# Helix contacts on an FHA domain: a stepwise study of a minibinder

## The target and its site

The target was an FHA domain-containing protein from Bacteria. FHA domains are best known for recognizing phosphothreonine-containing peptides. The binder was an 89-residue helical minibinder. All structures and binding effects described here are computed predictions; nothing was measured.

Target sequence: MAARRGASDDFSSEDAAPASGKHLDPTRAGSVKFGLEEAEESGDHAFHEIVTDIFRIGRDPESNLVLKNDTKTSRRHASIKRQGIRYILQDEGSSNGTLVNGAKITGPVDLKIGDTVTIGSREFKFTRNS

Starting binder sequence: SEELSEEMLREMREIFASESPEELQEFLKTFRLLKEAERMIEEAKAAGAGAGSAAIEAIESNYREFKEPFLERYREKKRRYERRRRRRQ

This is the structural model for those sequences.
């Protein structure tokens, strides 16, 4: 049996499908989703699923998560690279930096469930949504 | 607790045979993802990552968060399947 190092790297293309119809069956084993959760003033939470291999965050309208009208956020502020169960956050040369658990990152960081990510004036929690 | 095994793969193929090719494919994708994570963790430990690398800790944490719901769904599907088989006998 040949070592299967490369074949499983295609998860991203399957997960990149828009609207990943996964909310339809809560018993499906492949429904685990990772994303950024943000508290809203109403007390509700917004969940931004990371659905692409490279998930871009910033004020640029072409970002996957667009942080409109936040003057402390750069156009291309940060990105999250998805590799299997790894979610690797990187600052993209932002003016104000990117914080993880209150500390400004100086290189790539592997995110784990419960990590807090601060971008500009916004604060997110890296979590899963079953 | 149940481990990720070839027996589990054979059982899930049998369980899903009459239900959904899409569900089977999602199961297989998740199983491969978890096995890749296991290998990644093992390779890092074998390479002497004795300092408790933050990256490895994150990978281990995410592995557990993904594996637990996967196993829960597997057990539920298996229970439903076995109840159906017993009623037909």
């Amino acid at each position: 049996m040949a070592a299967r190092r490369g074949a499983s790297d295609d998860f991203s293309s399957e997960d990149a499908a828009p609207a990943s119809g996964k909310h339809l069956d809560p018993t499906r084993a492949g429904s685990v989703k990772f994303g950024l959760e943000e508290a809203e003033e109403s007390g509700d939470h917004a969940f931004h699923e990371i659905v692409t291999d490279i998930f871009r965050i910033g004020r640029d309208p072409e970002s996957n998560l667009v942080l409109k009208n936040d003057t402390k956020t750069s156009r291309r502020h940060a990105s999250i690279k998805r590799q299997g169960i790894r979610y690797i956050l990187q600052d993209e040369g932002s003016s104000n930096g990117t914080l993880v658990n209150g500390a400004k990152i100086t290189g790539p960081v592997d995110l784990k469930i419960g990590d807090t990510v601060t971008i500009g004036s916004r604060e997110f929690k890296f979590t899963r949504n079953s | 607790s149940e481990e990720l095994s070839e027996e589990m793969l054979r059982e899930m193929r049998e369980i899903f045979a009459s239900e959904s090719p899409e569900e089977l494919q999602e199961f297989l994708k998740t199983f491969r993802l978890l096995k890749e994570a296991e290998r990644m963790i093992e390779e890092a430990k074998a390479a002497g990552a004795g300092a408790g690398s933050a990256a490895i800790e994150a990978i281990e944490s995410n592995y557990r968060e993904f594996k637990e719901p996967f196993l829960e769904r597997y057990r539920e599907k298996k229970r439903r399947y076995e109840r159906r088989r017993r009623r037909r006998q």

The site on the target was chemically mixed. V32, F34, I85 and I113 offered nonpolar surface, R86, K112 and R128 carried positive charge, and D110 carried negative charge. Near them ran a loop containing G30 and S31.

Two binder helices covered this surface in the starting model. From helix 2, L33 and A37 packed against the target's I85, and M40 lay against its R86. From helix 3, A55 and A58 met D110, I59 met I85 and R86, and F66 met V32 and F34. The binder's N62 hydrogen-bonded to the backbone of I85, L111 and I113, while its E65 formed a salt bridge with R128. Each step below altered the best design so far, called the template.

## The D110 contact and the flank of helix 2

Step 1 carried the mutation A55T, on the face of helix 3 turned toward D110. It ranked about level with the template, which was kept. A55 had only packed on D110; T55 packed there and also hydrogen-bonded to it, as a polar side chain can. The pose shifted, P69 gained a contact with R128, and M40 lost its contact with R86.

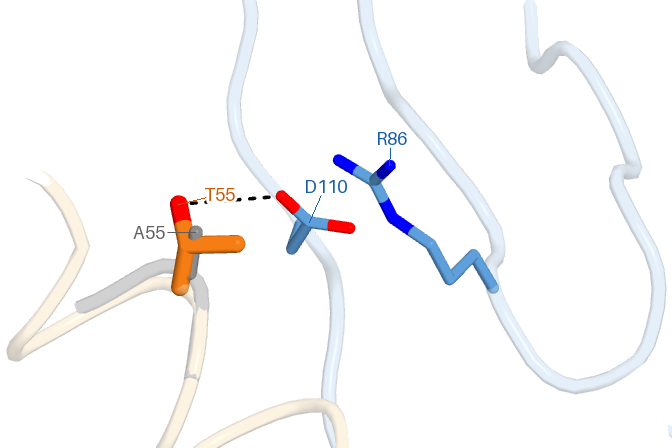
A55T with the old binder laid onto the new pose, near target residues R86 and D110; the old side chain is gray, the new one orange and the target blue. In every panel, a dashed line is a polar contact in that particular model; the text goes by what most predictions agree on, which may be fewer bonds.

Step 2 introduced E23M in helix 2. The prediction hardly separated it from the template, which stayed in place. E23 had no steady contact with the target, and M23 only grazed L24 after a shift in pose. So small a change in contact is consistent with the flat result.

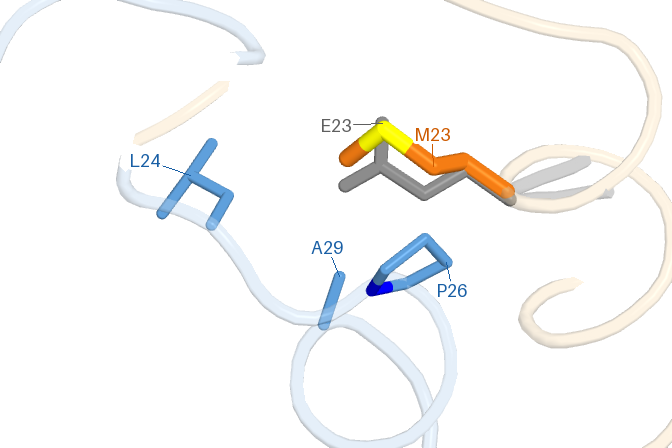
E23M with the old binder laid onto the new pose, near target residues L24, P26 and A29.

Step 3 made the mutation E36G, also in helix 2. It came out far behind in the prediction and was not carried forward. E36 had no steady target contact to lose, and the variant's complex was not predicted confidently enough for its contacts to be read. Glycine generally weakens helices, which may have contributed.

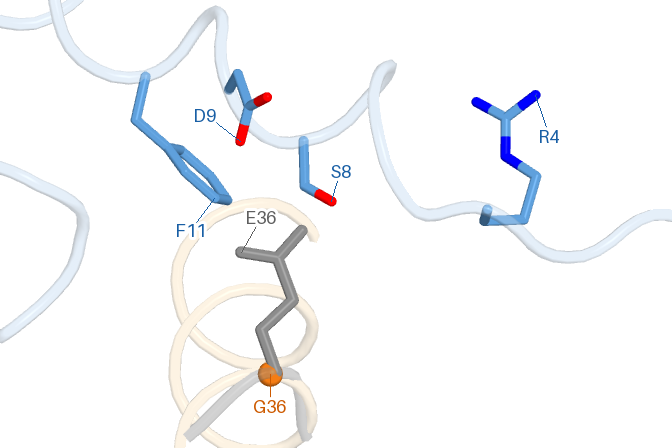
E36G laid onto the earlier design's pose, with target residues R4, S8, D9 and F11.

Step 4 placed lysine at the same position, E36K. This too ranked far worse, and the template remained. Again no reliable placement emerged. Lysine is well tolerated in helices, so helix weakening does not account for both failures, and the contacts leave the sensitivity of this position unexplained.

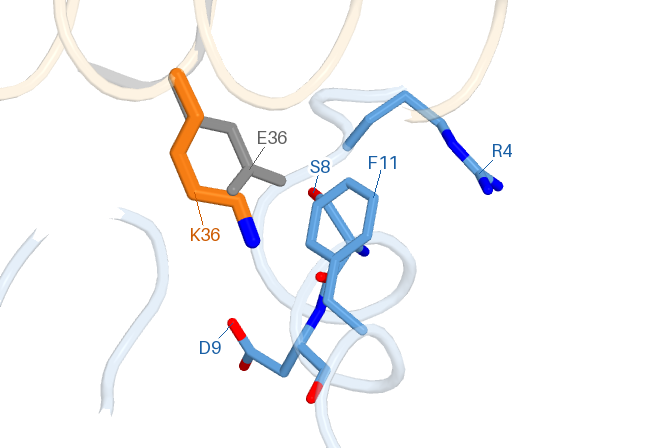
E36K laid onto the earlier design's pose, with target residues R4, S8, D9 and F11.

## The nonpolar patch and the lower part of helix 3

Step 5 carried F66M, in helix 3 over the target's nonpolar patch. It ranked better and became the new template. F66 had packed on V32 and F34; M66 packed on F34 and I85 in a shifted pose. A58 gained a contact with K112, while L33 lost its contact with I85. Methionine is nonpolar but more flexible than phenylalanine, which may have helped it fit between F34 and I85.

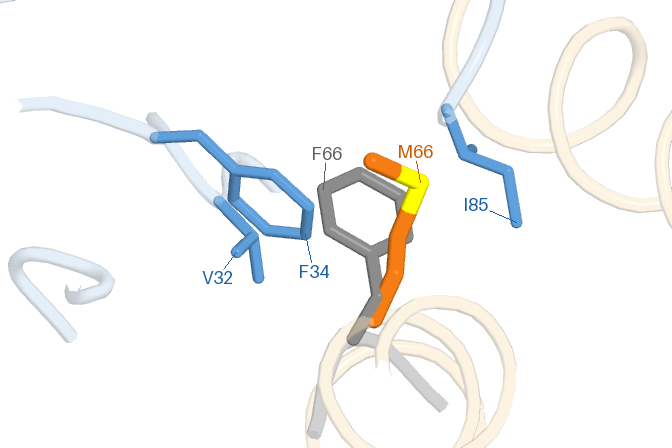
F66M beside target residues V32, F34 and I85.

Step 6 combined T30A/S61D/R73L. The triple mutant was expected to hurt binding badly, and the template stood. Beforehand, T30 had lightly touched G30, S61 had packed on K112, and R73 had packed on A29. The prediction gave no dependable placement for the variant, so neither the contacts nor the grouping shows which mutation was responsible.

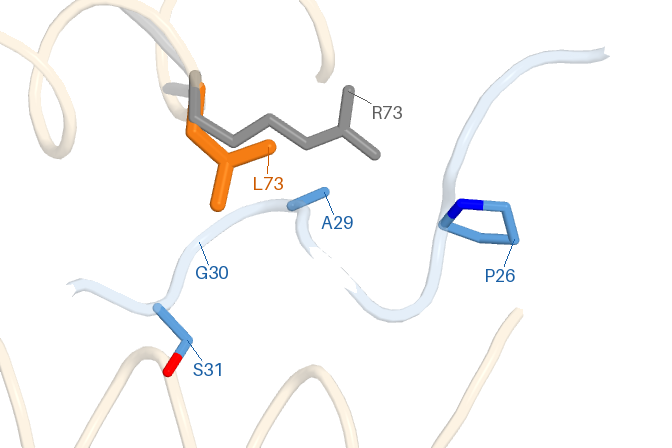
R73L laid onto the earlier design's pose, with target residues P26, A29, G30 and S31.

Step 7 made the mutation E76R, farther along helix 3. Its predicted rank was essentially that of the template, which was retained. E76 had made no steady contact, whereas R76 packed on P26 and T27 in a shifted pose. The longer side chain could reach the target, but the added contact brought no clear predicted gain.

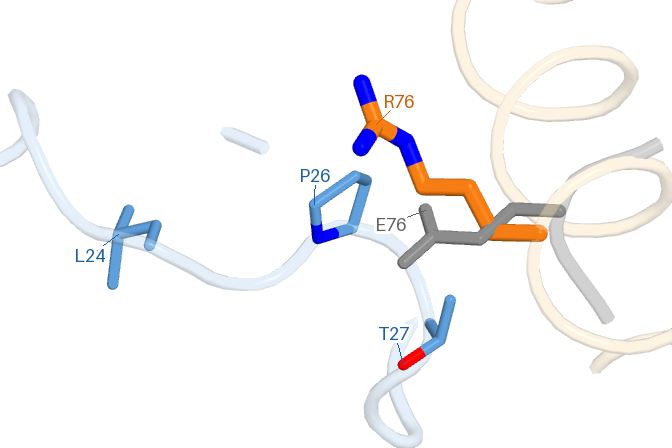
E76R beside target residues L24, P26 and T27.

Step 8 carried E65H, at the helix 3 position facing R128. It finished close to the template, which did not change. E65 had packed on I113 and formed a salt bridge with R128; H65 packed on both residues without that bridge. P69 gained a contact with R128, while I59 lost one with I85. Histidine is often uncharged, so it need not repel the arginine strongly.

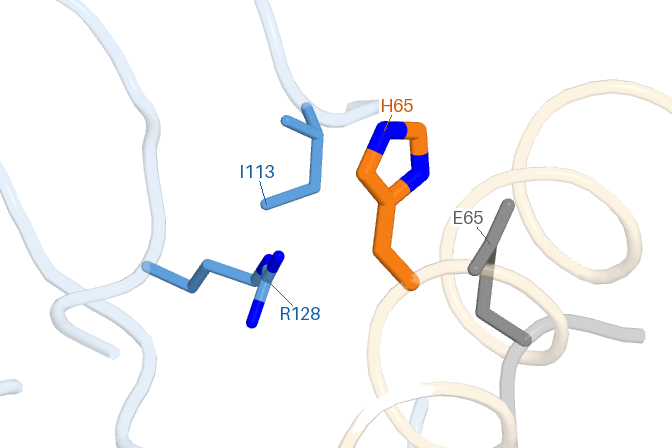
E65H beside target residues I113 and R128.

## The G30–S31 loop

Step 9 joined E26L/A55H/I59Y. The combination ranked worse, and the template was kept. E26 had hydrogen-bonded to S31 and formed a salt bridge with the target's K33; L26 merely packed on G30. H55 still packed on D110, and Y59 still packed on I85 and R86, but M40 lost its contact with R86. Leucine cannot replace the polar contacts of glutamate, although the grouping leaves the share of each mutation unknown.

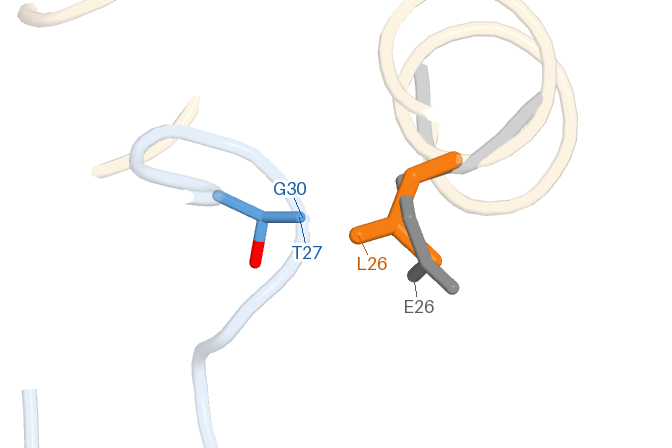
E26L with the old binder laid onto the new pose, near target residues T27 and G30.

Step 10 made E26Y alone. It was predicted to bind about as well as the template, which was not replaced. The contacts with S31 and K33 gave way to packing on G30 and S31 and a hydrogen bond to the backbone of G30. Tyrosine has both an aromatic ring and a polar hydroxyl, which may have offset the loss of the charged contact.

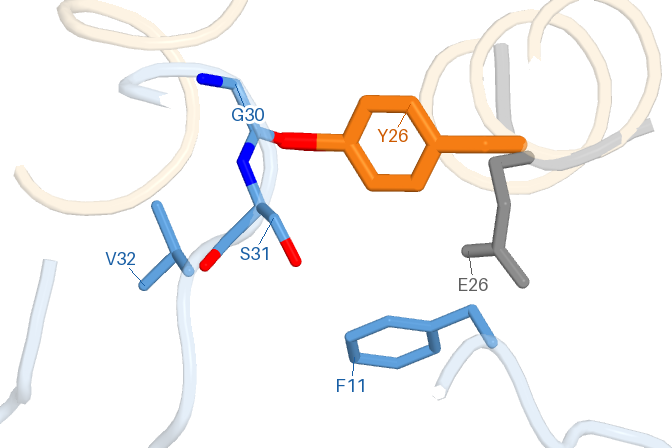
E26Y with the old binder laid onto the new pose, near target residues F11, G30, S31 and V32.

Step 11 carried F27Y, the neighboring residue in helix 2. There was no clear difference in rank, and the template continued unchanged. F27 had lacked a steady contact; Y27 packed on A29 and G30 as the pose shifted, and M66 gained V32. These additions did not translate into a predicted advantage, and the contacts do not show why.

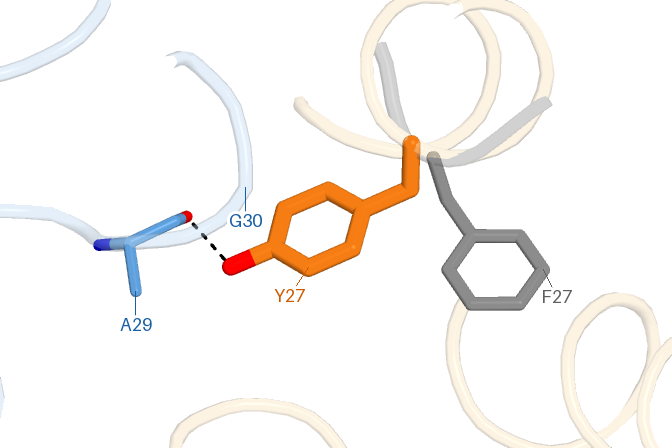
F27Y with the old binder laid onto the new pose, near target residues A29 and G30.

## Polar anchors and the center of helix 3

Step 12 combined E26N/N62Q/E65S. It fell far behind in the prediction, leaving the template as it was. N26 only brushed the loop, Q62 lost the hydrogen bond to the backbone of I113, and S65 kept a hydrogen bond to R128 only through its own backbone. New contacts appeared from S61, M66 and R73. Loss of the negative charges at 26 and 65 may have weakened the polar contacts, but the three effects cannot be separated.

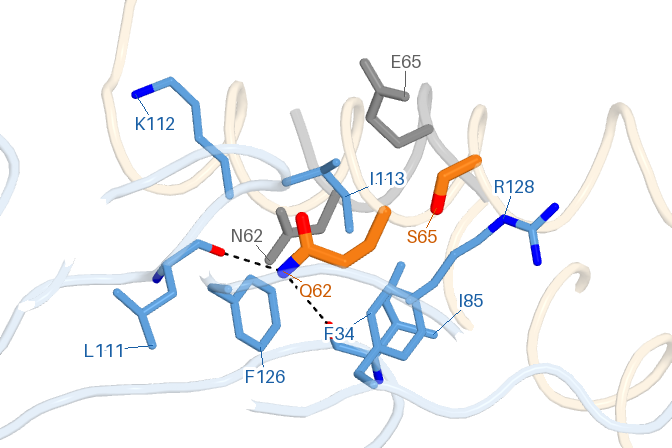
N62Q and E65S beside target residues F34, I85, L111, K112, I113, F126 and R128.

Step 13 joined E23N/A55S/E65N. Its rank was about equal to the template's, and no replacement was made. N23 made only slight contact with T27. S55 exchanged packing on D110 for a hydrogen bond to it, and N65 packed on I113 and R128 while hydrogen-bonding to R128. Asparagine is polar, so it could retain a contact with the arginine without a full charge.

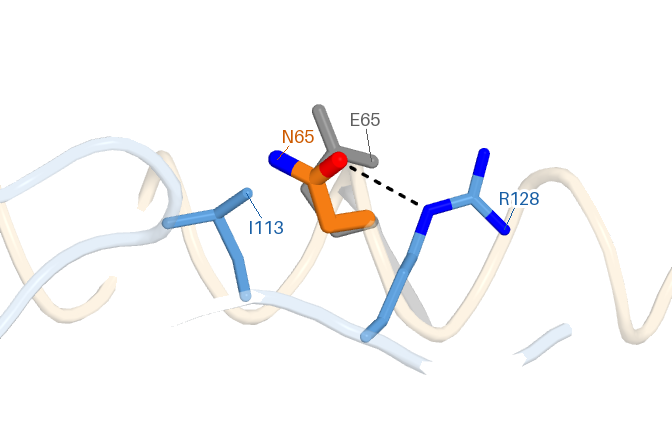
E65N beside target residues I113 and R128.

Step 14 brought together E23V/A55T/I59L. The set came out ahead in the prediction and became the new template. V23 had no steady contact, T55 added a hydrogen bond to its packing on D110, and L59 kept the contacts of I59 with I85 and R86. The shifted pose also brought E26, F27 and T30 onto the G30–S31 loop, though L33 lost G84. A55T alone had been neutral on an earlier template, which leaves the source of the gain open.

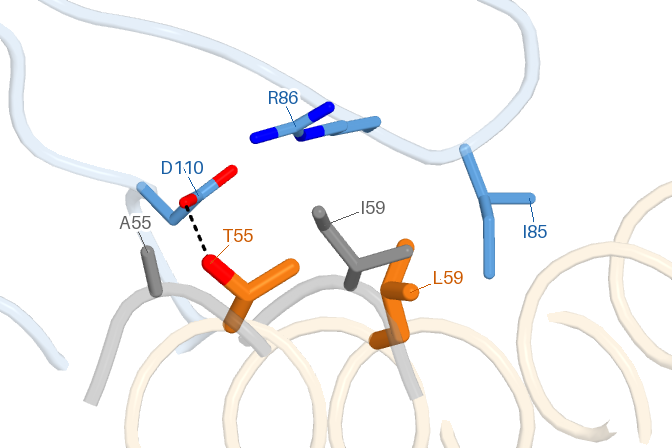
I59L and A55T beside target residues I85, R86 and D110.

## The far end of helix 3 and its core

Step 15 carried E22R/R73N/E76R. Taken together, they left the predicted rank about the same, and the template was retained. R22 came near R28, a residue of like charge. R73 had hydrogen-bonded to the backbone of T27; N73 did so to that of A29 and packed there. R76 made only slight contact with L24. The retained polar contact at 73 may have helped to hold the result level.

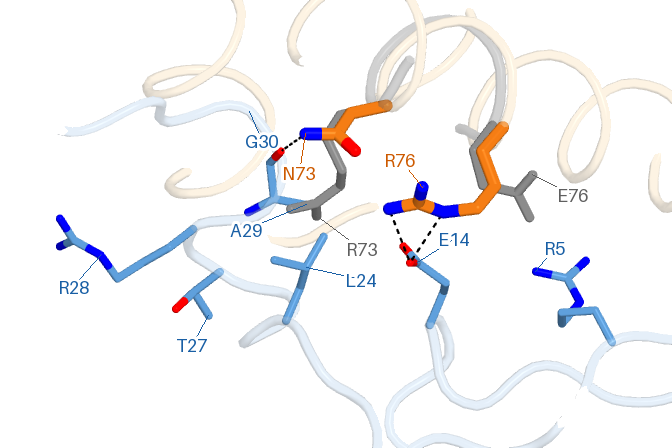
R73N and E76R beside target residues R5, E14, L24, T27, R28, A29 and G30.

Step 16 combined E57Q/L59F/R83M. The prediction placed this variant behind the template, which was kept. F59 stayed on R86 but lost I85, and T55 no longer packed on D110. E57 had only skimmed K112, and position 83 lacked a steady contact before and after. The larger, rigid ring at 59 may have fitted less well than leucine, though the mutations were not separated.

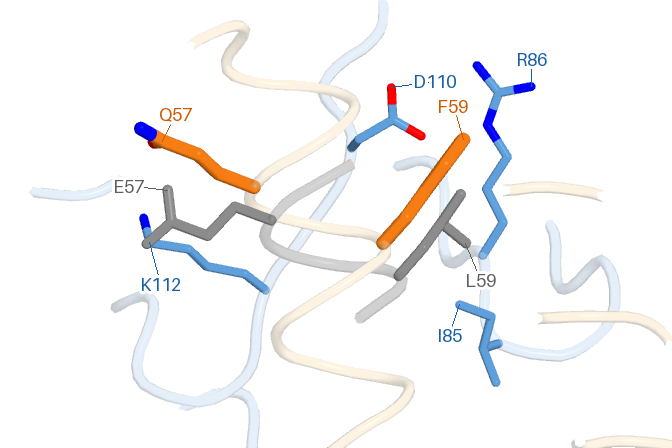
L59F and E57Q beside target residues I85, R86, D110 and K112.

Step 17 made E65K/F70V/E76D together. A large predicted loss followed, and the template stayed. E65 had bridged R128 and packed on I113, whereas F70 and E76 had made only slight contacts. No trustworthy pose was obtained for the variant. K65 would place a positive charge where the template had faced R128 with a negative one, a plausible but unisolated cause.

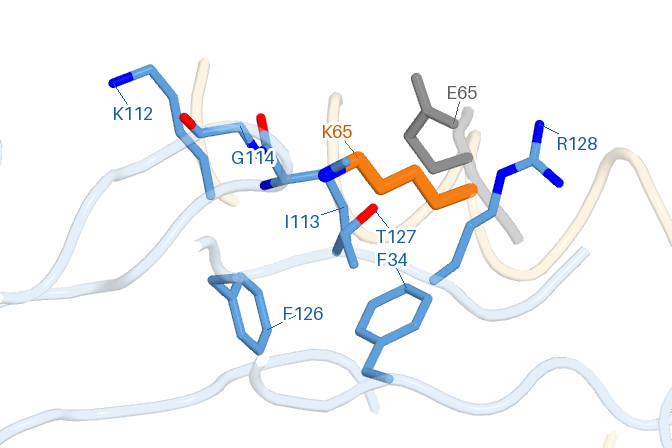
E65K laid onto the earlier design's pose, with target residues F34, K112, I113, G114, F126, T127 and R128.

Step 18 carried N62Y alone. It ranked far worse and was not adopted. N62 had packed on F34 and I85 and hydrogen-bonded to the backbone of I85, L111 and I113. The prediction found no convincing placement with Y62. Tyrosine is bulkier and lacks the amide of asparagine, so it was probably a poor substitute for this compact polar contact.

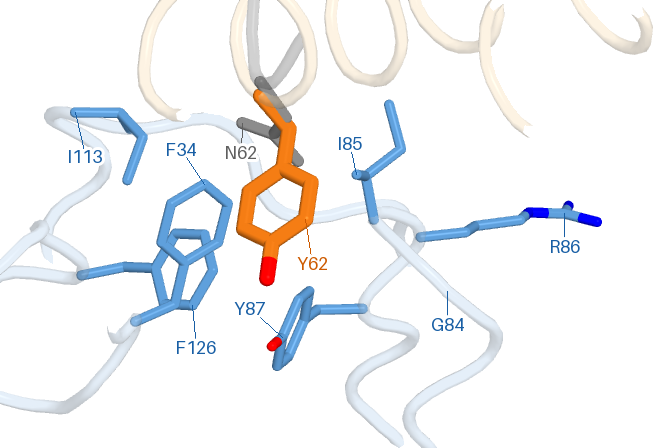
N62Y laid onto the earlier design's pose, with target residues F34, G84, I85, R86, Y87, I113 and F126.

## The final interface and what the target wants

The best design was the template from step 14, carrying E23V/A55T/I59L/F66M relative to the start. It ranked far better than the starting design, and its interface was predicted with confidence.

Final binder sequence: SEELSEEMLREMREIFASESPEVLQEFLKTFRLLKEAERMIEEAKAAGAGAGSATIEALESNYREMKEPFLERYREKKRRYERRRRRRQ

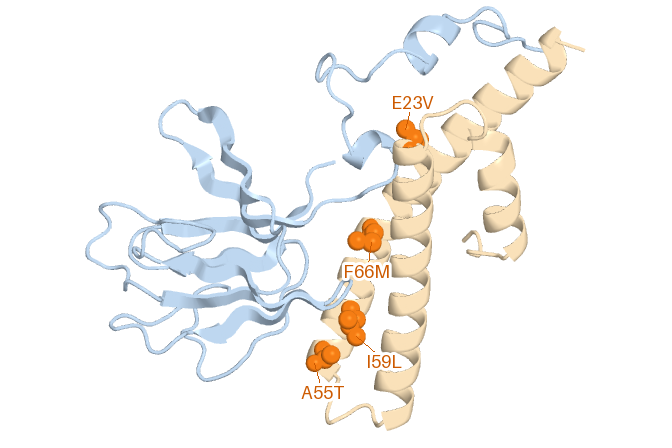
The whole final complex, with the target pale blue, the binder pale orange and the side chains that differ from the start shown as orange spheres.

The predictions favor a binder whose helix 3 carries most of the interface. Position 62 appears to need a compact polar side chain: asparagine reached three backbone sites on the target, and tyrosine alone was expected to hurt greatly. Glutamine there appeared only within a failed group, so its own effect is unknown.

Position 66 favors flexible nonpolar methionine over phenylalanine, the clearest single gain. Position 59 appears to suit leucine, on I85 and R86; the aromatic residues tried there came only in groups that ranked worse. At position 55, small polar residues can hydrogen-bond to D110, but threonine alone gave no clear gain.

Position 65 suits glutamate, which pairs with R128. Histidine was tolerated, as was asparagine within a group, while lysine is best avoided on charge grounds, though it was never tested alone. On helix 2, position 26 can use glutamate or tyrosine to meet the G30–S31 loop. Position 36 is best left as glutamate: both replacements were predicted to be very damaging, for reasons the contacts do not reveal.

New contacts at the edge, such as those of R76 and Y27, brought no clear predicted benefit. The model therefore favors keeping the polar anchors at 62 and 65 and fitting the nonpolar side chains between them, rather than simply adding contact.